Designing a nanobody against a Bifidobacterium LytTR family protein

The target is a LytTR family DNA-binding domain-containing protein from an unclassified Bifidobacterium, and the sequence may cover just one domain of it.

Target sequence: MNVDFQSDSDLRNDQIRVVVHAAKPTGEVTRLLRGIAALEQEVSSIVSVQSGGRLEVVRKNDIVAIEIDGELLLLKIFDSDAQQYRDNASAEPASEEPVSSPRIRTLAIKDGLAHFAKCLSKADFVRVSRQVIINLRYLQSLEISYSGNMMAKLSGGVTETVSRHYVTNLRKLLGA

Starting nanobody: EVQLVESGGGLVQAGGSLRLSCVASGIIIVVVEMAWYRQPPGNERDWVATIYRSKITYADSVKGRFTVSRDNAKNTLYLQMNSLEPEDTATYYCWDENRRIWGQGTLVTVSS

Backbone model:
């Protein structure tokens, strides 16, 4: 099996086209196409970021919120590994109750909010102000605040102000 | 704080039906990837079905017999189980995929 790379300027930067050439659509070709699809799903579910001189691999679905802080983005990341390990019945017996509240770890990265957001699902990640994107999967409640603003309470004790200009779109995405 | 509470389990004869409920608090269920799993006695947990927004997928072993639905106003996930067989005997769990949180489970026993 030969594998080649060729640049194609007609594709978007986040788009890959794979063409499998074979004499017949055998079971081996089918398994190969399934493996490629599974790999793409795994790779598209993560993002690599540079933080503190280290390369960090982050699951996109673990990102709770993204905030601008000066020239940096703060990624608020849900520590699902600790929770998953405690609740996994197939691993070592977990304790009968949670040990502590879920943790949020923060990564500081050098990037622009709009640029970083290009790699994120628009169904899940919603801008709620000029400085903040939240992940709807972690939204616990929306509370009324002054002047048409709202407060979004997210998992792990994260809170974010939803500016009034963004409130209507957010409500629509929640089915309200 | 997130809680998932299953109910509706019990003893039922083969061919019967049950409807399980999972009441969620601390999340907005329509925007969360939720799943049903089951753990037969002495076995590992098996995936049953997943729902996220409008997309629902099922394990082959339950297609056509089990139906997942959701009531967004009550923040409740449902599993309608029809044509039950003894092999469906298990503790059924609701699962929040994002937070990796299980409910406490509800036992379904299907007698022959």
């Amino acid at each position: 099996m030969n594998v080649d790379f060729q640049s194609d300027s007609d594709l978007r930067n986040d788009q890959i086209r794979v063409v499998v050439h074979a004499a017949k659509p055998t079971g081996e070709v089918t398994r190969l196409l399934r493996g490629i699809a599974a790999l793409e799903q795994e790779v598209s579910s993560i993002v690599s970021v540079q933080s503190g001189g280290r390369l960090e691999v982050v699951r996109k679905n673990d990102i709770v919120a993204i905030e601008i802080d000066g020239e940096l983005l703060l990624l608020k990341i849900f520590d699902s590994d600790a929770q998953q390990y405690r609740d996994n019945a197939s691993a070592e017996p977990a304790s009968e109750e949670p040990v502590s509240s879920p943790r949020i770890r923060t990564l500081a990265i050098k990037d622009g909010l709009a640029h970083f957001a290009k790699c994120l699902s628009k169904a899940d990640f919603v801008r709620v102000s000029r400085q903040v994107i939240i992940n709807l999967r972690y939204l616990q409640s929306l509370e009324i605040s002054y002047s048409g603003n709202m407060m979004a309470k997210l998992s792990g004790g994260v809170t974010e102000t939803v500016s009034r200009h963004y409130v209507t779109n957010l409500r629509k995405l929640l089915g309200a | 704080e997130v809680q998932l509470v299953e109910s509706g389990g019990g003893l039922v004869q083969a061919g019967g039906s049950l409807r399980l409920s999972c009441v969620a608090s601390g999340i907005i269920i329509v925007v969360v990837e939720m799943a049903w799993y089951r753990q037969p006695p002495g076995n590992e947990r098996d995936w049953v079905a997943t729902i996220y927004r409008s997309k629902i997928t099922y394990a082959d072993s339950v297609k056509g017999r089990f139906t997942v639905s959701r009531d967004n106003a009550k923040n409740t996930l449902y599993l309608q189980m029809n044509s039950l067989e003894p092999e469906d005997t298990a503790t059924y769990y609701c699962w929040d995929e994002n937070r990796r949180i299980w409910g406490q489970g509800t036992l379904v026993t299907v007698s022959s």

The site centres on target residues Leu136 to Gln140, with Phe78, Asp124, Ser155, Leu174 and others around them. Both chains are numbered sequentially, not by an antibody scheme, and every change is made in the binder. All structures and binding outcomes here come from computation, not experiment.

1. In the starting binder, Val30 in CDR1 grazes target Leu174. Arg99 in CDR3 rests against target Phe78 and Tyr138 and hydrogen-bonds to Ser155 and the backbone of Arg137 and Tyr138. What do Val30Ala and Arg99Thr do?

Prediction: The pair is harmless but brings no gain, so the starting design stays. Ala30 has no lasting contact. Thr99 loses arginine's hydrogen bonds but keeps both aromatic neighbours. Elsewhere, binder Gly26 lets go of target Gln140, while binder Val32 and Asn98 gain contacts with target Arg137 and Asn61, respectively, which may offset the losses.

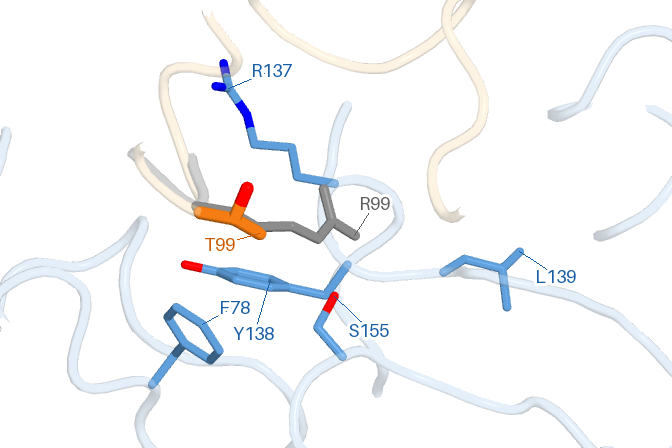
Arg99Thr, with the old side chain gray, the new one orange, and target Phe78, Arg137, Tyr138 and Ser155 blue. In every panel, a dashed line is a polar contact in that particular model; the text goes by what most predictions agree on, which may be fewer bonds.

2. In CDR1, the backbone of Gly26 hydrogen-bonds to target Gln140, and Val32 brushes target Arg137. How does a variant with Gly26Arg and Val32Asn fare?

Prediction: It is strongly disfavored by the calculation and is dropped. No reliable arrangement of the complex emerges, so contacts cannot explain the result. The loop may need glycine's backbone freedom, or may accommodate asparagine poorly.

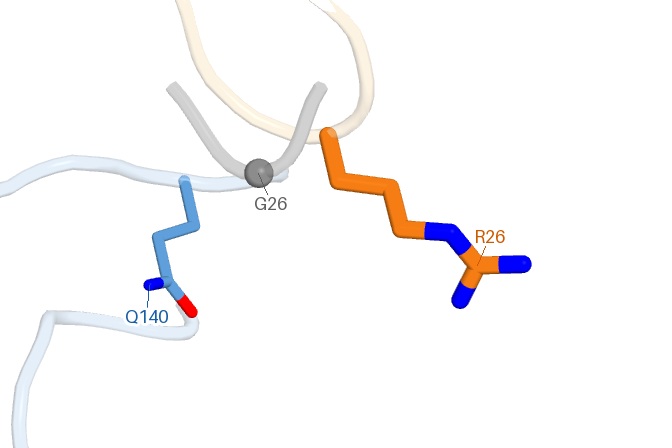
Gly26Arg beside target Gln140.

3. Binder Arg99 lies against target Phe78 and Tyr138, and binder Ile101 against target Gln83. What follows from Arg99His with Ile101Thr?

Prediction: The changes are harmless, with no real gain, and are not kept. His99 retains the aromatic packing and the hydrogen bond to target Ser155, though not those to the backbone. Thr101 makes no lasting contact. Binder Gly26 again loses its bond as Val32 settles against target Arg137. Ile101's contact seems dispensable here.

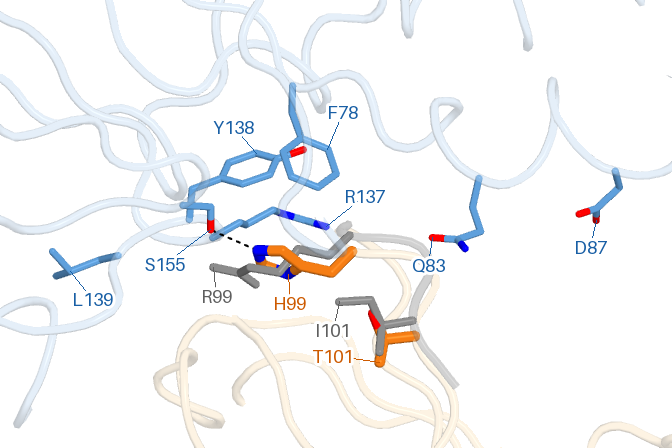
Arg99His and Ile101Thr with target Phe78, Gln83, Tyr138 and Ser155.

4. Binder Arg99 bonds to the target's backbone and Ser155, while binder Arg100 sits near the like charge of target Arg59. What is the effect of Arg99Lys with Arg100Phe?

Prediction: This pair is predicted to be very harmful and is discarded. The binder cannot be placed with confidence. Keeping a positive charge at 99 while removing an apparent repulsion at 100 is evidently not enough, though either change could be responsible.

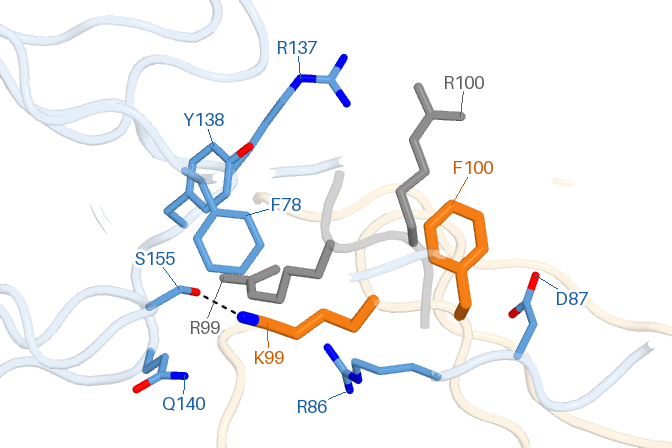
Arg99Lys and Arg100Phe with target Phe78, Arg86, Asp87 and Tyr138.

5. Asn98 in CDR3 touches and hydrogen-bonds to target Arg137 and Tyr138, whose backbone also holds binder Arg99. What happens with Asn98Arg and Arg99Ser?

Prediction: The calculation heavily disfavors the variant, and the starting design stands. The modelled complex is too uncertain to interpret. One possibility is that Arg98 brings unwelcome bulk and positive charge close to target Arg137.

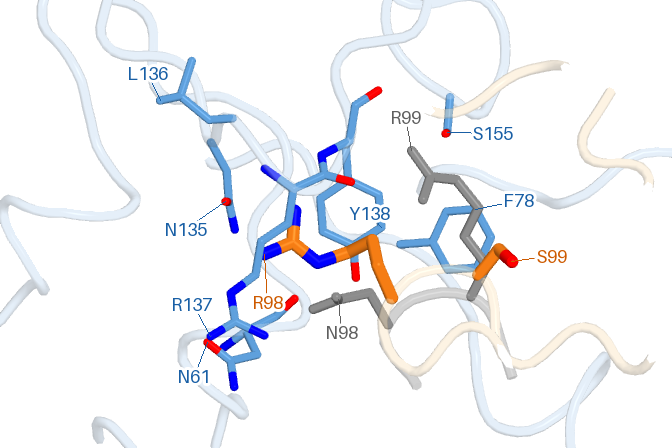
Asn98Arg and Arg99Ser, laid onto the earlier design's pose, with target Asn61, Phe78, Arg137 and Tyr138.

6. Tyr52 in CDR2 hydrogen-bonds to target Asp124 and leans on target Arg137, which binder Asn98 also bonds to. How do Tyr52His and Asn98Pro compare?

Prediction: Together they are helpful, and this becomes the best design so far. His52 hydrogen-bonds to target Arg137. Pro98 sits against target Arg137 and Tyr138 without asparagine's hydrogen bonds, and binder Gly26 loses its bond too. Proline may stiffen CDR3 in a suitable shape, but its share cannot be separated from histidine's.

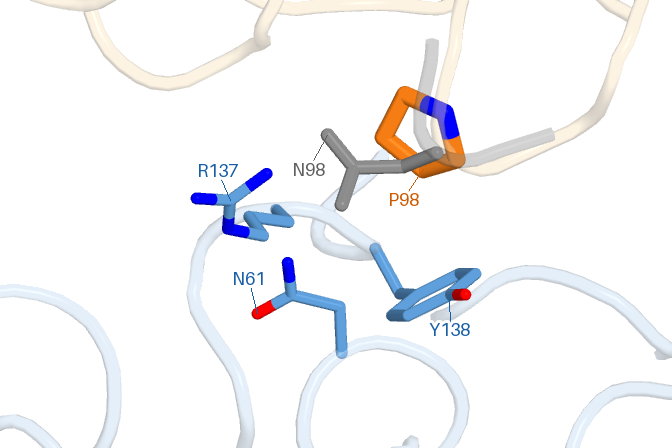
Asn98Pro with target Asn61, Arg137 and Tyr138.

7. Val31 in CDR1 now meets target Leu136 and Leu174, while binder Val32 only skims target Arg137. What comes of Val31Tyr and Val32Ile?

Prediction: The combination is very harmful and is set aside. It yields no dependable model of the contacts. Both side chains grow, and tyrosine in particular may be too large or too polar for the target's leucine patch.

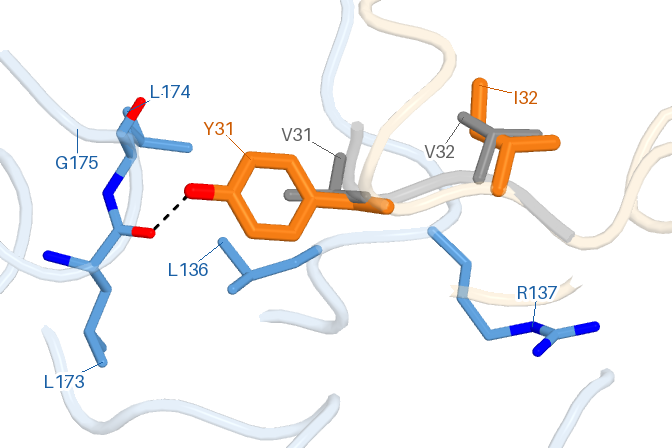
Val31Tyr and Val32Ile with target Leu136, Arg137, Leu173 and Leu174.

8. Binder His52 hydrogen-bonds to target Arg137, and binder Arg99 touches target Phe78 while bonding to Ser155 and the nearby backbone. What do His52Tyr and Arg99Asn do?

Prediction: They are strongly disfavored, so His52 and Arg99 remain. The binder's position is unresolved. Because the starting design accommodates Tyr52, suspicion leans toward the short, polar Asn99, although tyrosine might also suit the Pro98 background poorly.

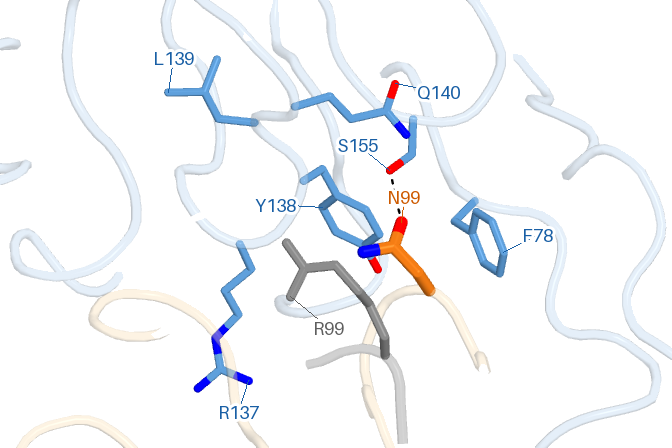
Arg99Asn with target Phe78, Arg137, Tyr138 and Ser155.

9. Binder Val30 has only a glancing contact with target Leu174, while binder Val31 rests on target Leu136 and Leu174. How does Val30Ala with Val31Leu fare?

Prediction: The calculation favors the pair, and both changes are carried forward. Ala30 has no stable partner, but Leu31 reaches target Leu139 as well as Leu136 and Leu174. Binder Gly26 regains its bond to target Gln140, binder Arg53 meets target Ala123, and binder Glu97 forms a salt bridge with target Arg59. The longer leucine plausibly fills the hydrophobic patch better, though it is not tested alone.

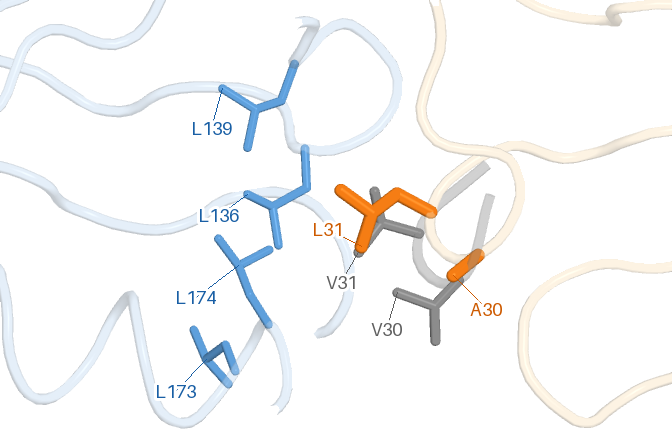
Val31Leu and Val30Ala with target Leu136, Leu139, Leu173 and Leu174.

10. In CDR1, Val32 just reaches target Arg137, and Met34 has no consistent contact with the target. What is the effect of Val32Thr and Met34Ile?

Prediction: The variant is predicted to be helpful and becomes the best design so far. Thr32 still only grazes target Arg137, Ile34 stays out of the interface, and binder Arg53 loses its packing against target Ala123. These contacts do not explain the gain, which might come from better internal support for the loop.

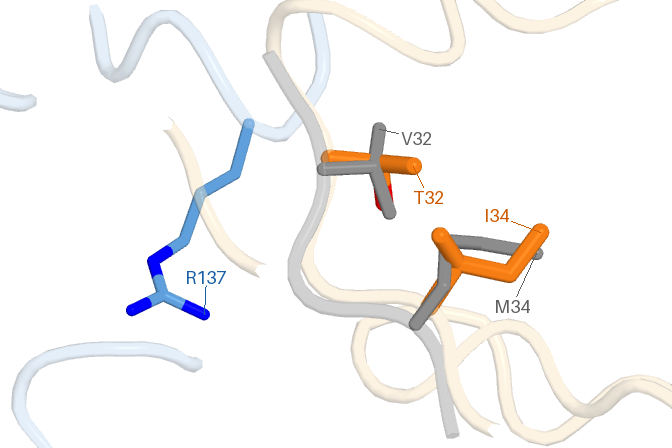
Val32Thr and Met34Ile with target Arg137.

11. Binder Pro98 nestles against target Arg137 and Tyr138. Binder Arg100, though near target Arg59, now forms a salt bridge with target Asp62 and hydrogen-bonds to Ser80. What follows from Pro98Tyr and Arg100Ser?

Prediction: The pair is very harmful and is not adopted. No trustworthy complex results. Serine is uncharged and cannot replace the salt bridge, while tyrosine removes proline's constraint and adds bulk, so either could contribute.

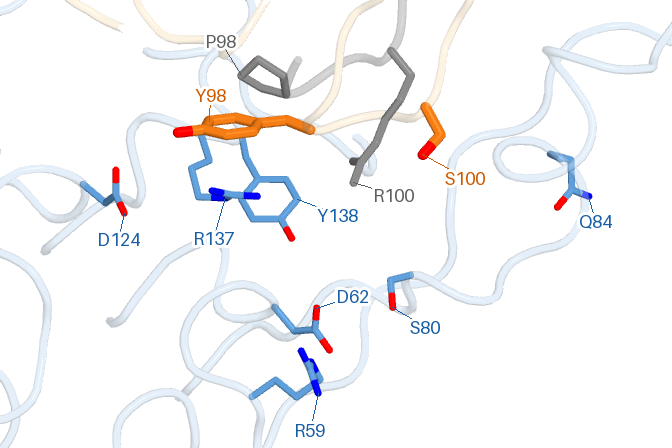
Arg100Ser and Pro98Tyr with target Arg59, Asp62, Ser80, Arg137 and Tyr138.

12. Binder Leu31 spans target Leu136, Leu139 and Leu174, and binder Pro98 lies on target Arg137 and Tyr138. What happens when Leu31Val and Pro98Asn restore the starting residues?

Prediction: The reversal is disfavored, and Leu31 and Pro98 stay. Val31 falls short of target Leu139. Asn98 gains a hydrogen bond to target Arg137 but lacks the backbone bond to Tyr138 that proline has by now. Binder Arg99 picks up a bond to that tyrosine's backbone, and Arg53 again meets target Ala123. Hydrophobic fit, loop rigidity or both seem to outweigh these gains.

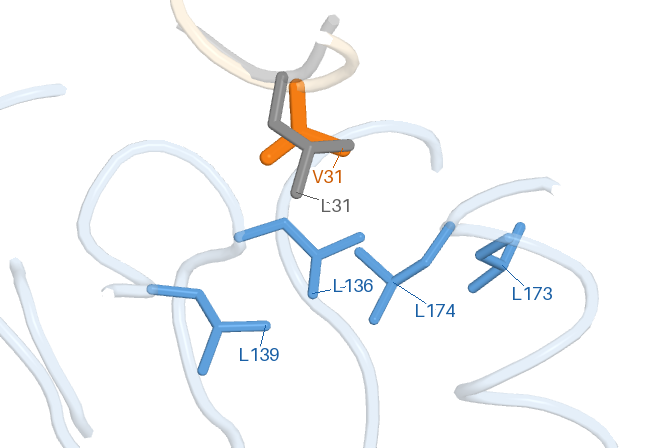
Leu31Val with target Leu136, Leu139, Leu173 and Leu174.

13. Binder His52 now hydrogen-bonds to both target Asp124 and Arg137. Binder Arg99 combines aromatic packing with bonds to target Ser155 and the Arg137 backbone. How do His52Arg and Arg99Ile fare?

Prediction: The calculation strongly disfavors them, and neither is kept. Arg52 makes a salt bridge with target Asp124 but presses against the like-charged Arg137. Ile99 touches target Phe78 and Tyr138 without hydrogen bonding. Repulsion at one position and lost polar contacts at the other may both count.

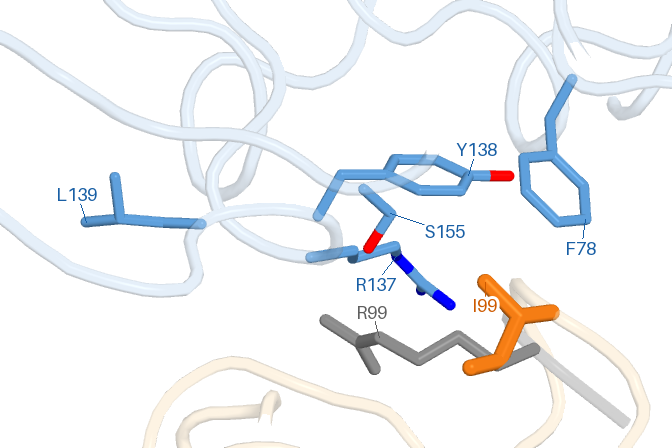
Arg99Ile with target Phe78, Arg137, Tyr138 and Ser155.

14. Binder Pro98 makes a backbone hydrogen bond to target Tyr138, and binder Arg99 bonds to target Ser155 and the Arg137 backbone. What do Pro98Val and Arg99Met do?

Prediction: They are very harmful, leaving the best design so far unchanged. Val98 still lies on target Arg137 and Tyr138, and Met99 touches target Phe78, Pro102, Tyr138 and Ser155, but the hydrogen bonds at both positions vanish. Nonpolar contact appears a poor substitute for those bonds or for proline's stiffness.

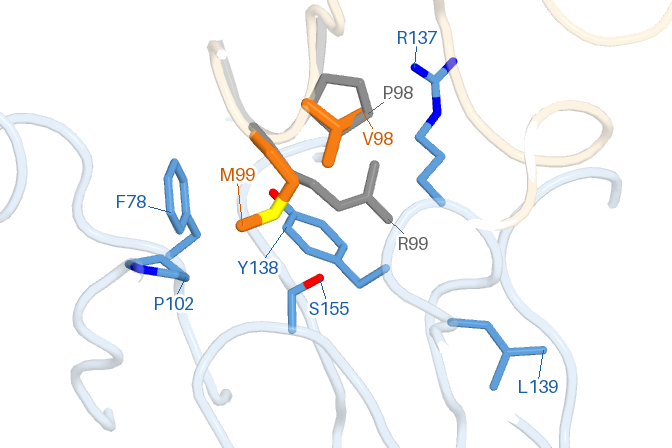
Arg99Met and Pro98Val with target Phe78, Pro102, Arg137, Tyr138 and Ser155.

15. Glu97 in CDR3 pairs with target Arg59, and binder Arg99 sits among target Phe78, Tyr138 and Ser155. What comes of Glu97Gln with Arg99Trp?

Prediction: This variant is heavily disfavored and is dropped. Its contacts cannot be modelled reliably. Glutamine gives up the charge behind the salt bridge, and tryptophan may be too broad for arginine's place.

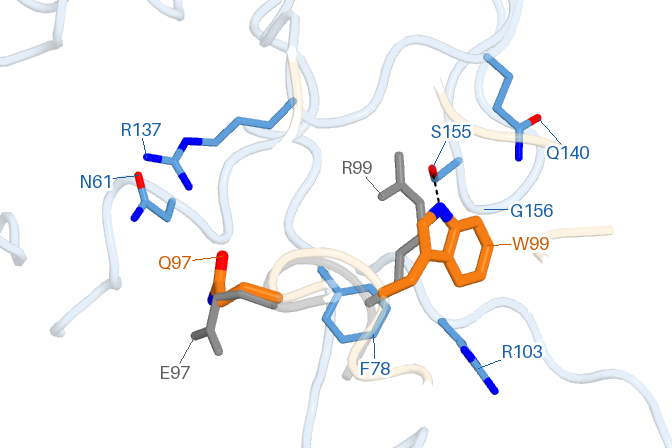
Arg99Trp and Glu97Gln with target Asn61, Phe78, Arg137 and Ser155.

16. Binder Leu31 covers the target's leucine patch, while binder Arg99 meets target Phe78, Tyr138 and Ser155. What is the effect of Leu31Ile and Arg99Tyr?

Prediction: The changes are predicted to be very harmful and are rejected. No convincing placement is found, so the cause is open. Isoleucine branches closer to the backbone and may fit the patch less well, and tyrosine's rigid ring may miss arginine's hydrogen-bond partners.

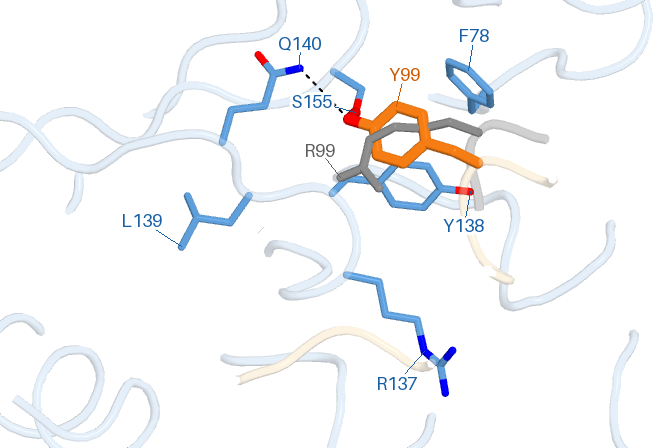
Arg99Tyr with target Phe78, Arg137, Tyr138 and Ser155.

The best design overall is variant 10, which carries Val30Ala, Val31Leu, Val32Thr, Met34Ile, Tyr52His and Asn98Pro. The calculation strongly favors it over the start and models its interface with confidence.

Final nanobody: EVQLVESGGGLVQAGGSLRLSCVASGIIIALTEIAWYRQPPGNERDWVATIHRSKITYADSVKGRFTVSRDNAKNTLYLQMNSLEPEDTATYYCWDEPRRIWGQGTLVTVSS

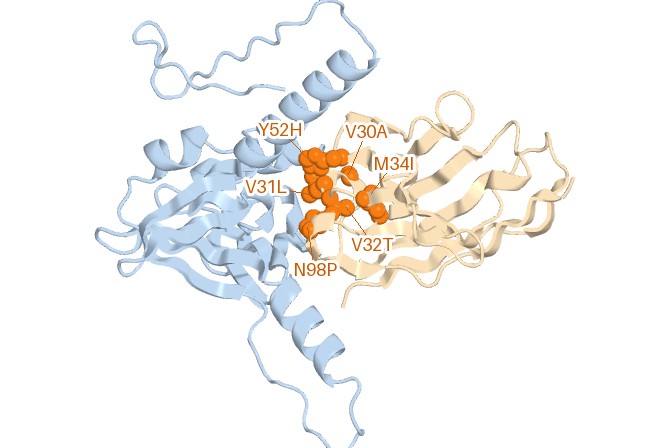
The whole final complex, with the target pale blue, the binder pale orange and side chains that differ from the start as orange spheres.

The predictions favor a binder that covers the target's leucine patch and surrounds its Arg137. In CDR1, that means aliphatic side chains: Leu31 on target Leu136, Leu139 and Leu174, and Ile28 on target Leu139 and Gln140, beside Gly26's backbone bond. Target Arg137 receives a salt bridge from binder Glu33, packing from the compact Pro98 and a hydrogen bond from His52, which joins binder Arg53 in engaging target Asp124.

In CDR3, the favored residues are charged: Glu97 for target Arg59, Arg100 for target Asp62 and Ser80, and Arg99, which both hydrogen-bonds and lies against target Phe78 and Tyr138. Threonine and histidine are tolerated at 99 in the starting background, but every other replacement tried belongs to a strongly disfavored variant. The predictions also argue against binder arginine at 26, 52 or 98, tyrosine at 31 or 98, and loss of the charge at 97 or 100. Each of these warnings rests on paired changes, so none establishes a single residue as the cause.